The target is the gamma subunit of urease from Planosporangium flavigriseum. The site is a mostly helical surface with a few adjoining loop residues, and the binder is a nanobody (VHH).

Target sequence: MGLKAIPVRWKLIRTDAATKLPPWTRPVSAVNSGSSGHRVGLPESNPEGLAMYLTPRELEKLQILSMAQIAYARKARGLKLNYPEAVSIIAAAALEGAREGKTLEEAMADARTVLTKADVMEGVPELARFVQVEAVFTDGTRLVTVHGPIQ

Starting nanobody: EVQLVESGGGLVQPGGSLRLSCAASGRTFSIKFMGWYRQAPGKGRELVAGIFTVFGAAGYADSVKGRFTISRDNAKNTLYLQMNSLRPEDTAVYYCAFYGRYHVTKTGDDTDYWGQGTLVTVSS

A model of the two together, with the target as the first chain:
């Protein structure tokens, strides 16, 4: 799940159980030189050279956009959204802004317009105090942080 | 300013089909959501189907899911509701509604633009 809501689970990195945590809850170890020599010895070949492979980040964006599409369908029925649905819509707005060539500031502003408190279930605004998503802008990849997205 | 004109209502037998149209005129570039509401005699107004401009994401009331299809033609600035397998309980005045905001309610409170309605009667 590539969504970067308020990461309550991310705050719970425990010193006693770092190796016991599921892989998706561990801190990012991008600078970890623990990439094994076995992995270095196995070339990551690209035998087809086709654009059929999605990178992990592209898969996460697809998941966000897919959930947002489902959430908008519920919203189109006049239903109130739960927390994951609300986060997906906010994150998708930021991703779409970047894809449209908007600036970081414009994408953040747009993402604050897509939901009101009346659109979501009780308690959701307090759970989603901010939403973070990585997006590719014309001037590079940026982390979009949408503060107070549900007004 | 947006003005909406519905058409396509009428009398139809159970199991029949109708296609409602909502022709929009004016400045529609700020519209976020377009929908169909209906109001049966003595009943409150209810959202039947709606579509957001974002993703073209469409939603349907449970009572019409699988039978009704909402669509739009951007070139003609027209919203459609294809109604198949009509039942007597579908009898109502159908209203087209356009929103310049993302907030949508089941009763149409806060709708920015309404049409005048088109009557659909399903009777044998």
């Amino acid at each position: 799940m590539g969504l970067k809501a308020i990461p309550v689970r991310w705050k719970l990195i425990r010193t006693d159980a770092a190796t016991k945590l599921p892989p998706w809850t561990r801190p990012v170890s991008a600078v970890n030189s623990g990439s094994s020599g076995h992995r270095v010895g196995l070339p990551e070949s690209n035998p087809e050279g086709l654009a059929m492979y999605l990178t992990p980040r592209e898969l996460e964006k697809l998941q966000i956009l897919s959930m947002a599409q489902i959430a908008y369908a519920r919203k189109a029925r006049g239903l109130k959204l739960n927390y994951p649905e609300a986060v997906s819509i906010i994150a998708a707005a930021a991703l779409e802004g970047a894809r449209e060539g908007k600036t970081l500031e414009e994408a953040m502003a747009d993402a604050r317009t897509v939901l009101t408190k009346a659109d979501v279930m009780e308690g959701v605004p307090e759970l989603a105090r901010f939403v973070q998503v990585e997006a590719v802008f014309t001037d590079g990849t940026r982390l979009v942080t949408v503060h107070g997205p549900i007004q | 300013e947006v003005q909406l004109v519905e058409s396509g209502g009428g009398l139809v037998q159970p199991g029949g089909s109708l296609r409602l149209s909502c022709a929009a005129s004016g400045r529609t570039f700020s519209i976020k959501f377009m929908g169909w509401y209906r109001q049966a005699p003595g009943k409150g107004r209810e959202l039947v189907a709606g579509i957001f401009t974002v993703f073209g994401a469409a939603g349907y009331a449970d009572s019409v899911k699988g039978r009704f299809t909402i669509s739009r033609d951007n070139a003609k600035n027209t919203l459609y509701l294809q109604m198949n397998s009509l039942r007597p309980e579908d009898t109502a005045v159908y209203y087209c509604a356009f929103y310049g905001r993302y907030h949508v309610t089941k009763t149409g409170d806060d709708t920015d633009y309404w049409g005048q309605g088109t009557l659909v009667t399903v009777s044998s």

All structures and binding outcomes here come from computation, not measurement. Numbering runs sequentially along each chain rather than following an antibody scheme.

At the start, CDR2 residues Phe52, Val54, Phe55 and Ala57 gather around target Tyr72, joined by Tyr102 from CDR3. Framework residues Leu47, Tyr60 and Asp62 meet target Arg77, while His103 in CDR3 reaches target Asp119. Each mutant is compared with the baseline, meaning the best design so far.

Tyr102→Gly/Thr105→Ala is predicted to impair binding severely. In CDR3, Tyr102 rests against target Tyr72 and Val114 and makes a backbone hydrogen bond to target Lys75, whereas Thr105 has no stable contact. The mutant cannot be placed reliably on the target. Losing the ring and loosening the loop with glycine is the likely cause, though the swaps are not separated.

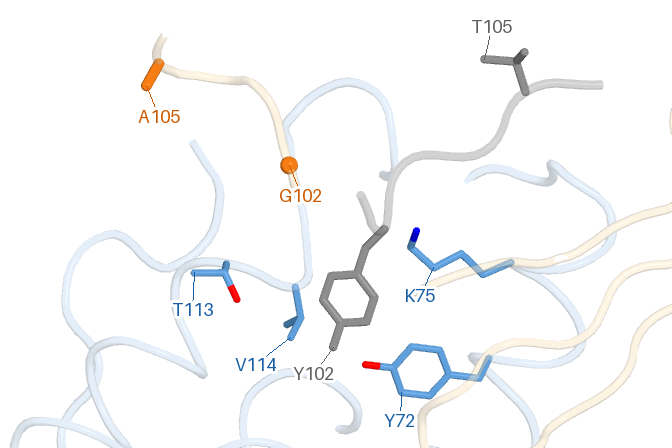
Tyr102→Gly/Thr105→Ala overlaid on the baseline pose, with old side chains gray, new ones orange, and target Tyr72, Lys75, Thr113 and Val114 blue. Here and below, any dashes link polar atoms that lie close in one sampled model; a bond that most other predictions lack is treated as absent in the text.

Phe52→Met/Val104→Leu is also predicted to impair binding heavily. Phe52 lies against target Tyr72, Lys75 and Ala76, while Val104 in CDR3 only grazes the target. No convincing pose emerges. Flexible methionine may be a poor substitute for a flat ring, or the larger leucine may crowd its surroundings.

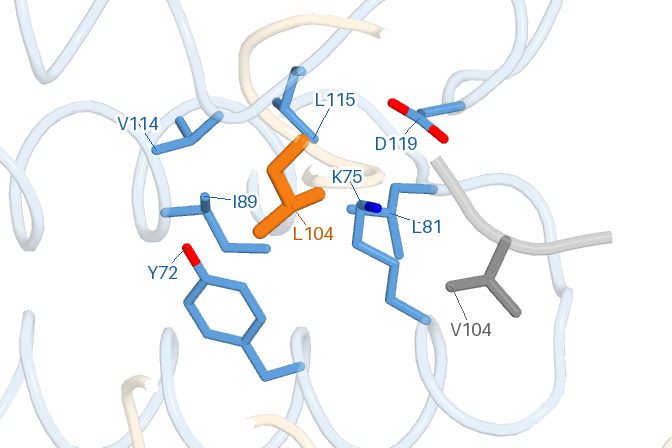
Val104→Leu overlaid on the baseline pose, with target residues including Tyr72, Lys75, Val114 and Asp119.

Val54→Leu alone is predicted to impair binding sharply. Valine contacts target Tyr72, and with leucine the nanobody has no dependable placement. Both are hydrophobic, so shape probably matters here: leucine reaches farther and branches at a different carbon.

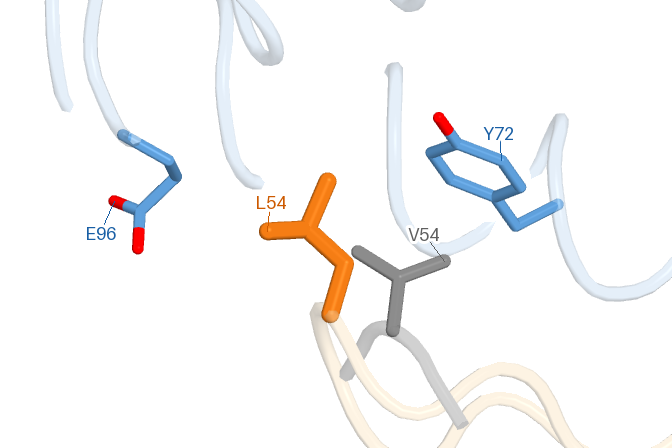
Val54→Leu beside target Tyr72 and Glu96.

Asp110→Ala is predicted to improve binding, and this mutant becomes the baseline. Neither residue at this CDR3 position keeps a contact with the target, so contacts don't explain the gain. Removing a charge could affect the loop indirectly.

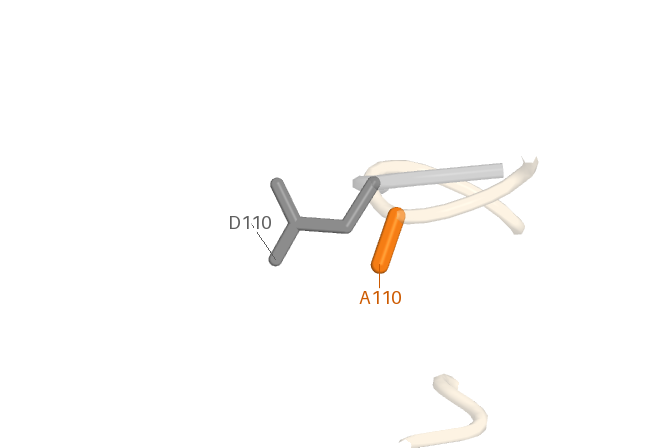
Asp110→Ala, with no target residue near enough to draw.

With Lys106→Pro, predicted binding is greatly impaired. This CDR3 lysine sits against Gly78 in a target loop, and the proline mutant finds no clear pose. Proline restricts the backbone and lacks an amide hydrogen, which may distort CDR3.

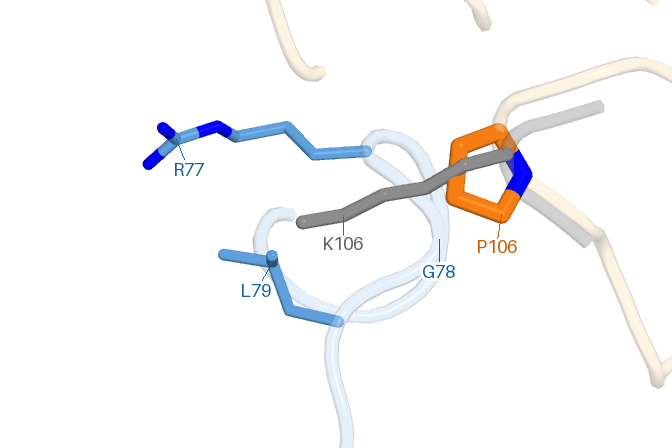
Lys106→Pro near target Arg77, Gly78 and Leu79.

Phe55→Ser/Ala58→Tyr is predicted to impair binding badly. In this baseline, Phe55 spans target Leu65, Ala68, Gln69, Tyr72, Ala92 and Glu96, while its CDR2 neighbor Ala58 just brushes target Ala73 and Ala76. The mutant's placement is uncertain. Serine gives up a broad nonpolar surface and tyrosine adds bulk close to the helix, so either could be responsible.

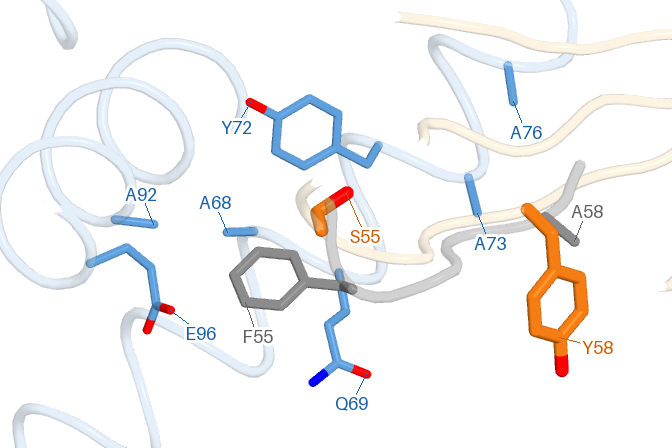
Phe55→Ser/Ala58→Tyr overlaid on the baseline pose, with target residues including Ala68, Gln69, Tyr72, Ala73 and Ala76.

For Met34→Leu/Thr107→Arg, the prediction is strongly impaired binding. Neither Met34 in CDR1 nor Thr107 in CDR3 consistently touches the target, yet the mutant has no trustworthy pose. The contacts offer no explanation, although this methionine usually points into a nanobody's core and may support the loops.

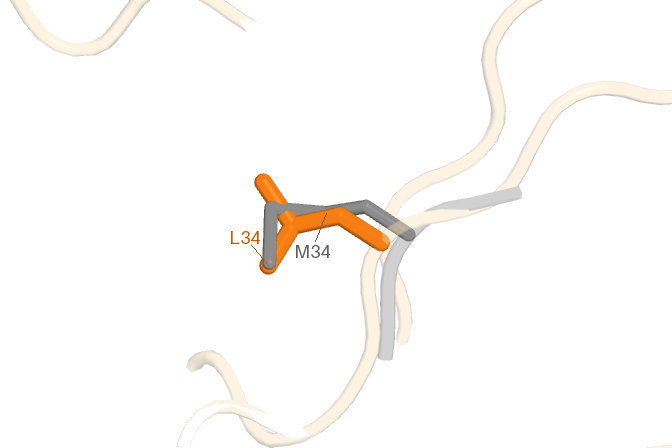
Met34→Leu, with no target residue within drawing range.

Gly50→Ser is predicted to impair binding by a wide margin. Gly50, at the base of CDR2, makes only glancing contact with target Ala76, and serine leaves the complex poorly defined. There may be no room for even a small side chain.

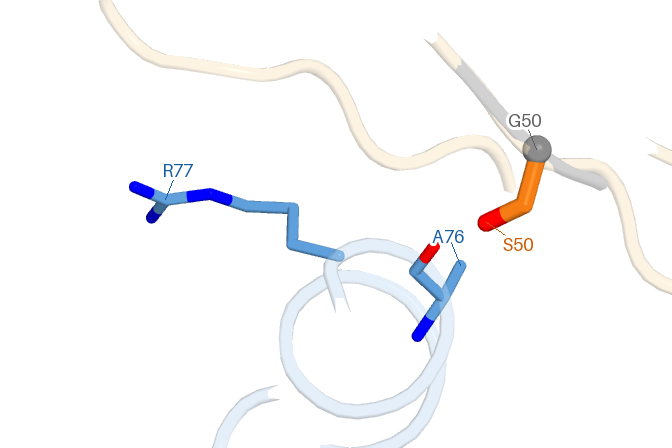
Gly50→Ser overlaid on the baseline pose, next to target Ala76 and Arg77.

Phe33→Tyr is predicted to improve binding and joins Ala110 in the baseline. The CDR1 ring still rests on target Ala76, and the residue now also hydrogen-bonds to that alanine's backbone. The added hydroxyl plausibly accounts for the gain, supplying a polar bond while preserving the ring's packing. Elsewhere, binder Phe55 loses its contact with target Leu65 in this model.

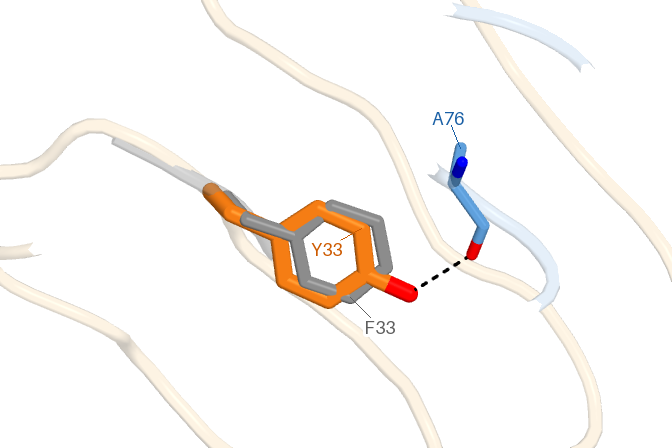
Phe33→Tyr beside target Ala76.

Together, Phe29→Asp/Arg101→Gly are predicted to improve binding, and both swaps carry forward. Position 29 in CDR1 and position 101 in CDR3 have no lasting target contact before or after. Altered loop shape or overall charge might contribute, but the contacts give no reason, and neither swap can be credited alone.

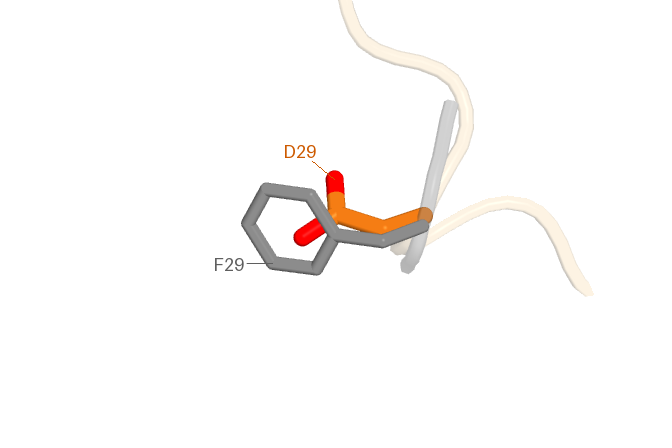
Phe29→Asp, with no target residue close enough to show.

Gly59→Tyr/Lys106→Arg is predicted to impair binding drastically. Gly59 in CDR2 skims target Ala73, Ala76 and Arg77, and binder Lys106 now only lightly touches target Arg77, Gly78 and Leu79. No reliable pose results. Arginine keeps the charge, making the bulky tyrosine the more obvious suspect, but the pair cannot settle that.

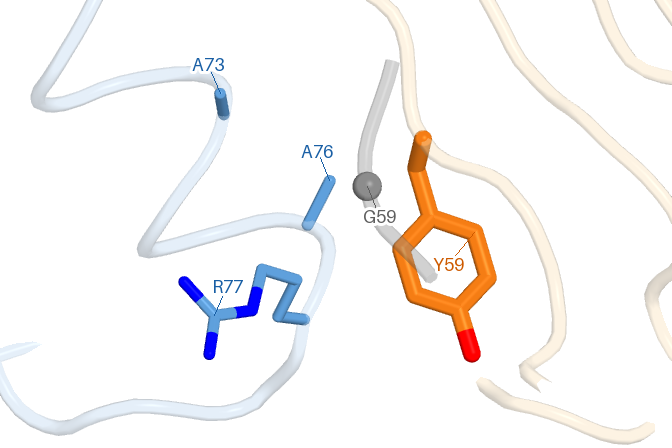
Gly59→Tyr facing target Ala73, Ala76 and Arg77.

On its own, Phe55→Ser is predicted to impair binding severely. The baseline's ring again touches target Leu65, along with Ala68, Gln69 and Tyr72, whereas the serine mutant cannot be positioned with confidence. This swap is therefore damaging even without Ala58→Tyr, probably because a small polar side chain cannot cover that stretch of helix.

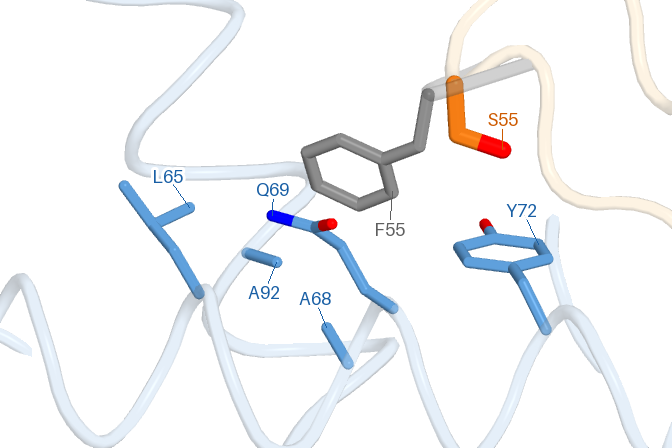
Phe55→Ser overlaid on the baseline pose, with target Leu65, Ala68, Gln69, Tyr72 and Ala92.

Phe52→Leu/Tyr102→Glu leaves predicted binding greatly impaired. Both original rings contact target Tyr72, and without them no credible pose appears. Leucine offers less flat surface, and glutamate brings a charge to a largely nonpolar contact. The result agrees with the earlier losses at these positions, though neither is ever changed alone.

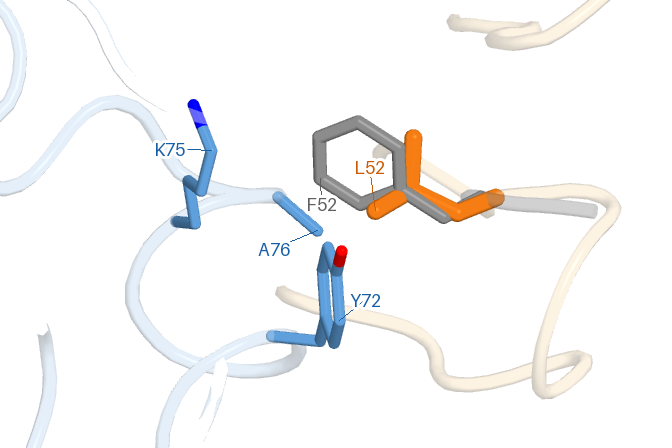
Phe52→Leu overlaid on the baseline pose, near target Tyr72, Lys75 and Ala76.

His103→Tyr is predicted to impair binding heavily. Tyrosine still lies against target Ala118 and Asp119, but histidine's hydrogen bond to that aspartate is gone. Packing alone seems insufficient here. A histidine ring nitrogen can donate to the carboxylate, while tyrosine's more distant hydroxyl may be out of position.

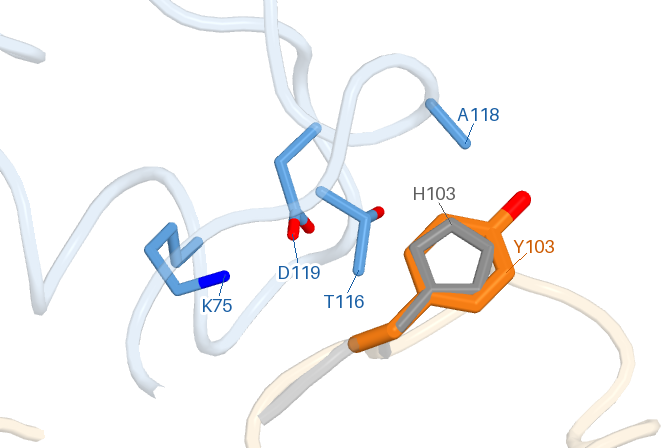
His103→Tyr with target Lys75, Thr116, Ala118 and Asp119.

With Gly59→Asp, binding is predicted to be sharply impaired. The glycine sits just within reach of target Ala73, Ala76 and Arg77. Aspartate could in principle pair with that arginine, but the mutant has no well-defined pose. Taken with the tyrosine mutant, this suggests that the position needs glycine's small size or backbone freedom.

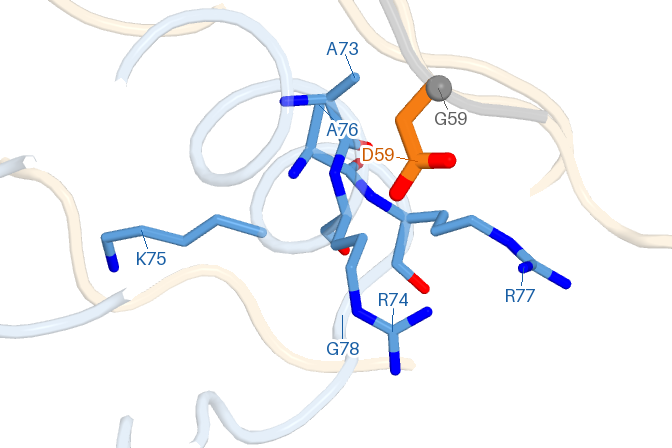
Gly59→Asp overlaid on the baseline pose, along target residues Ala73 through Gly78.

The best design overall is Phe29→Asp/Phe33→Tyr/Arg101→Gly/Asp110→Ala. It is predicted to bind far better than the starting nanobody, and its interface is modelled with confidence.

Final sequence: EVQLVESGGGLVQPGGSLRLSCAASGRTDSIKYMGWYRQAPGKGRELVAGIFTVFGAAGYADSVKGRFTISRDNAKNTLYLQMNSLRPEDTAVYYCAFYGGYHVTKTGDATDYWGQGTLVTVSS

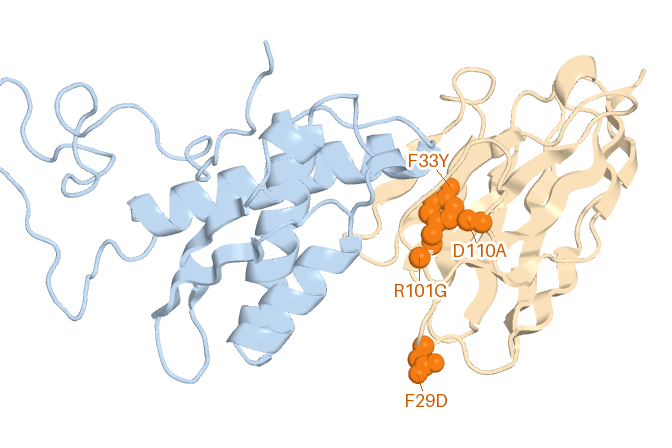
The final complex, with the target pale blue, the binder pale orange, and side chains that differ from the start as orange spheres.

For this target, the predictions favor a close-fitting hydrophobic cluster around its Tyr72. On the binder, that means a large ring at 55 and a compact valine at 54, with aromatics at 52 and 102 supported only by paired swaps. They also favor well-placed hydrogen bonds, from binder Tyr33 to the backbone of target Ala76 and from binder His103 to target Asp119.

Target Arg77 is held by the binder's framework, through packing from Leu47, a backbone hydrogen bond from Tyr60 and a salt bridge from Asp62, although binder Lys65 puts a like charge nearby. None of those positions is tested. Away from the contacts, the predictions favor Ala110 and the Asp29/Gly101 pair in the binder. They argue against adding side chains at its Gly50 or Gly59, putting proline at 106, stripping rings from the central cluster, or giving up the hydrogen bond at 103 for a larger ring.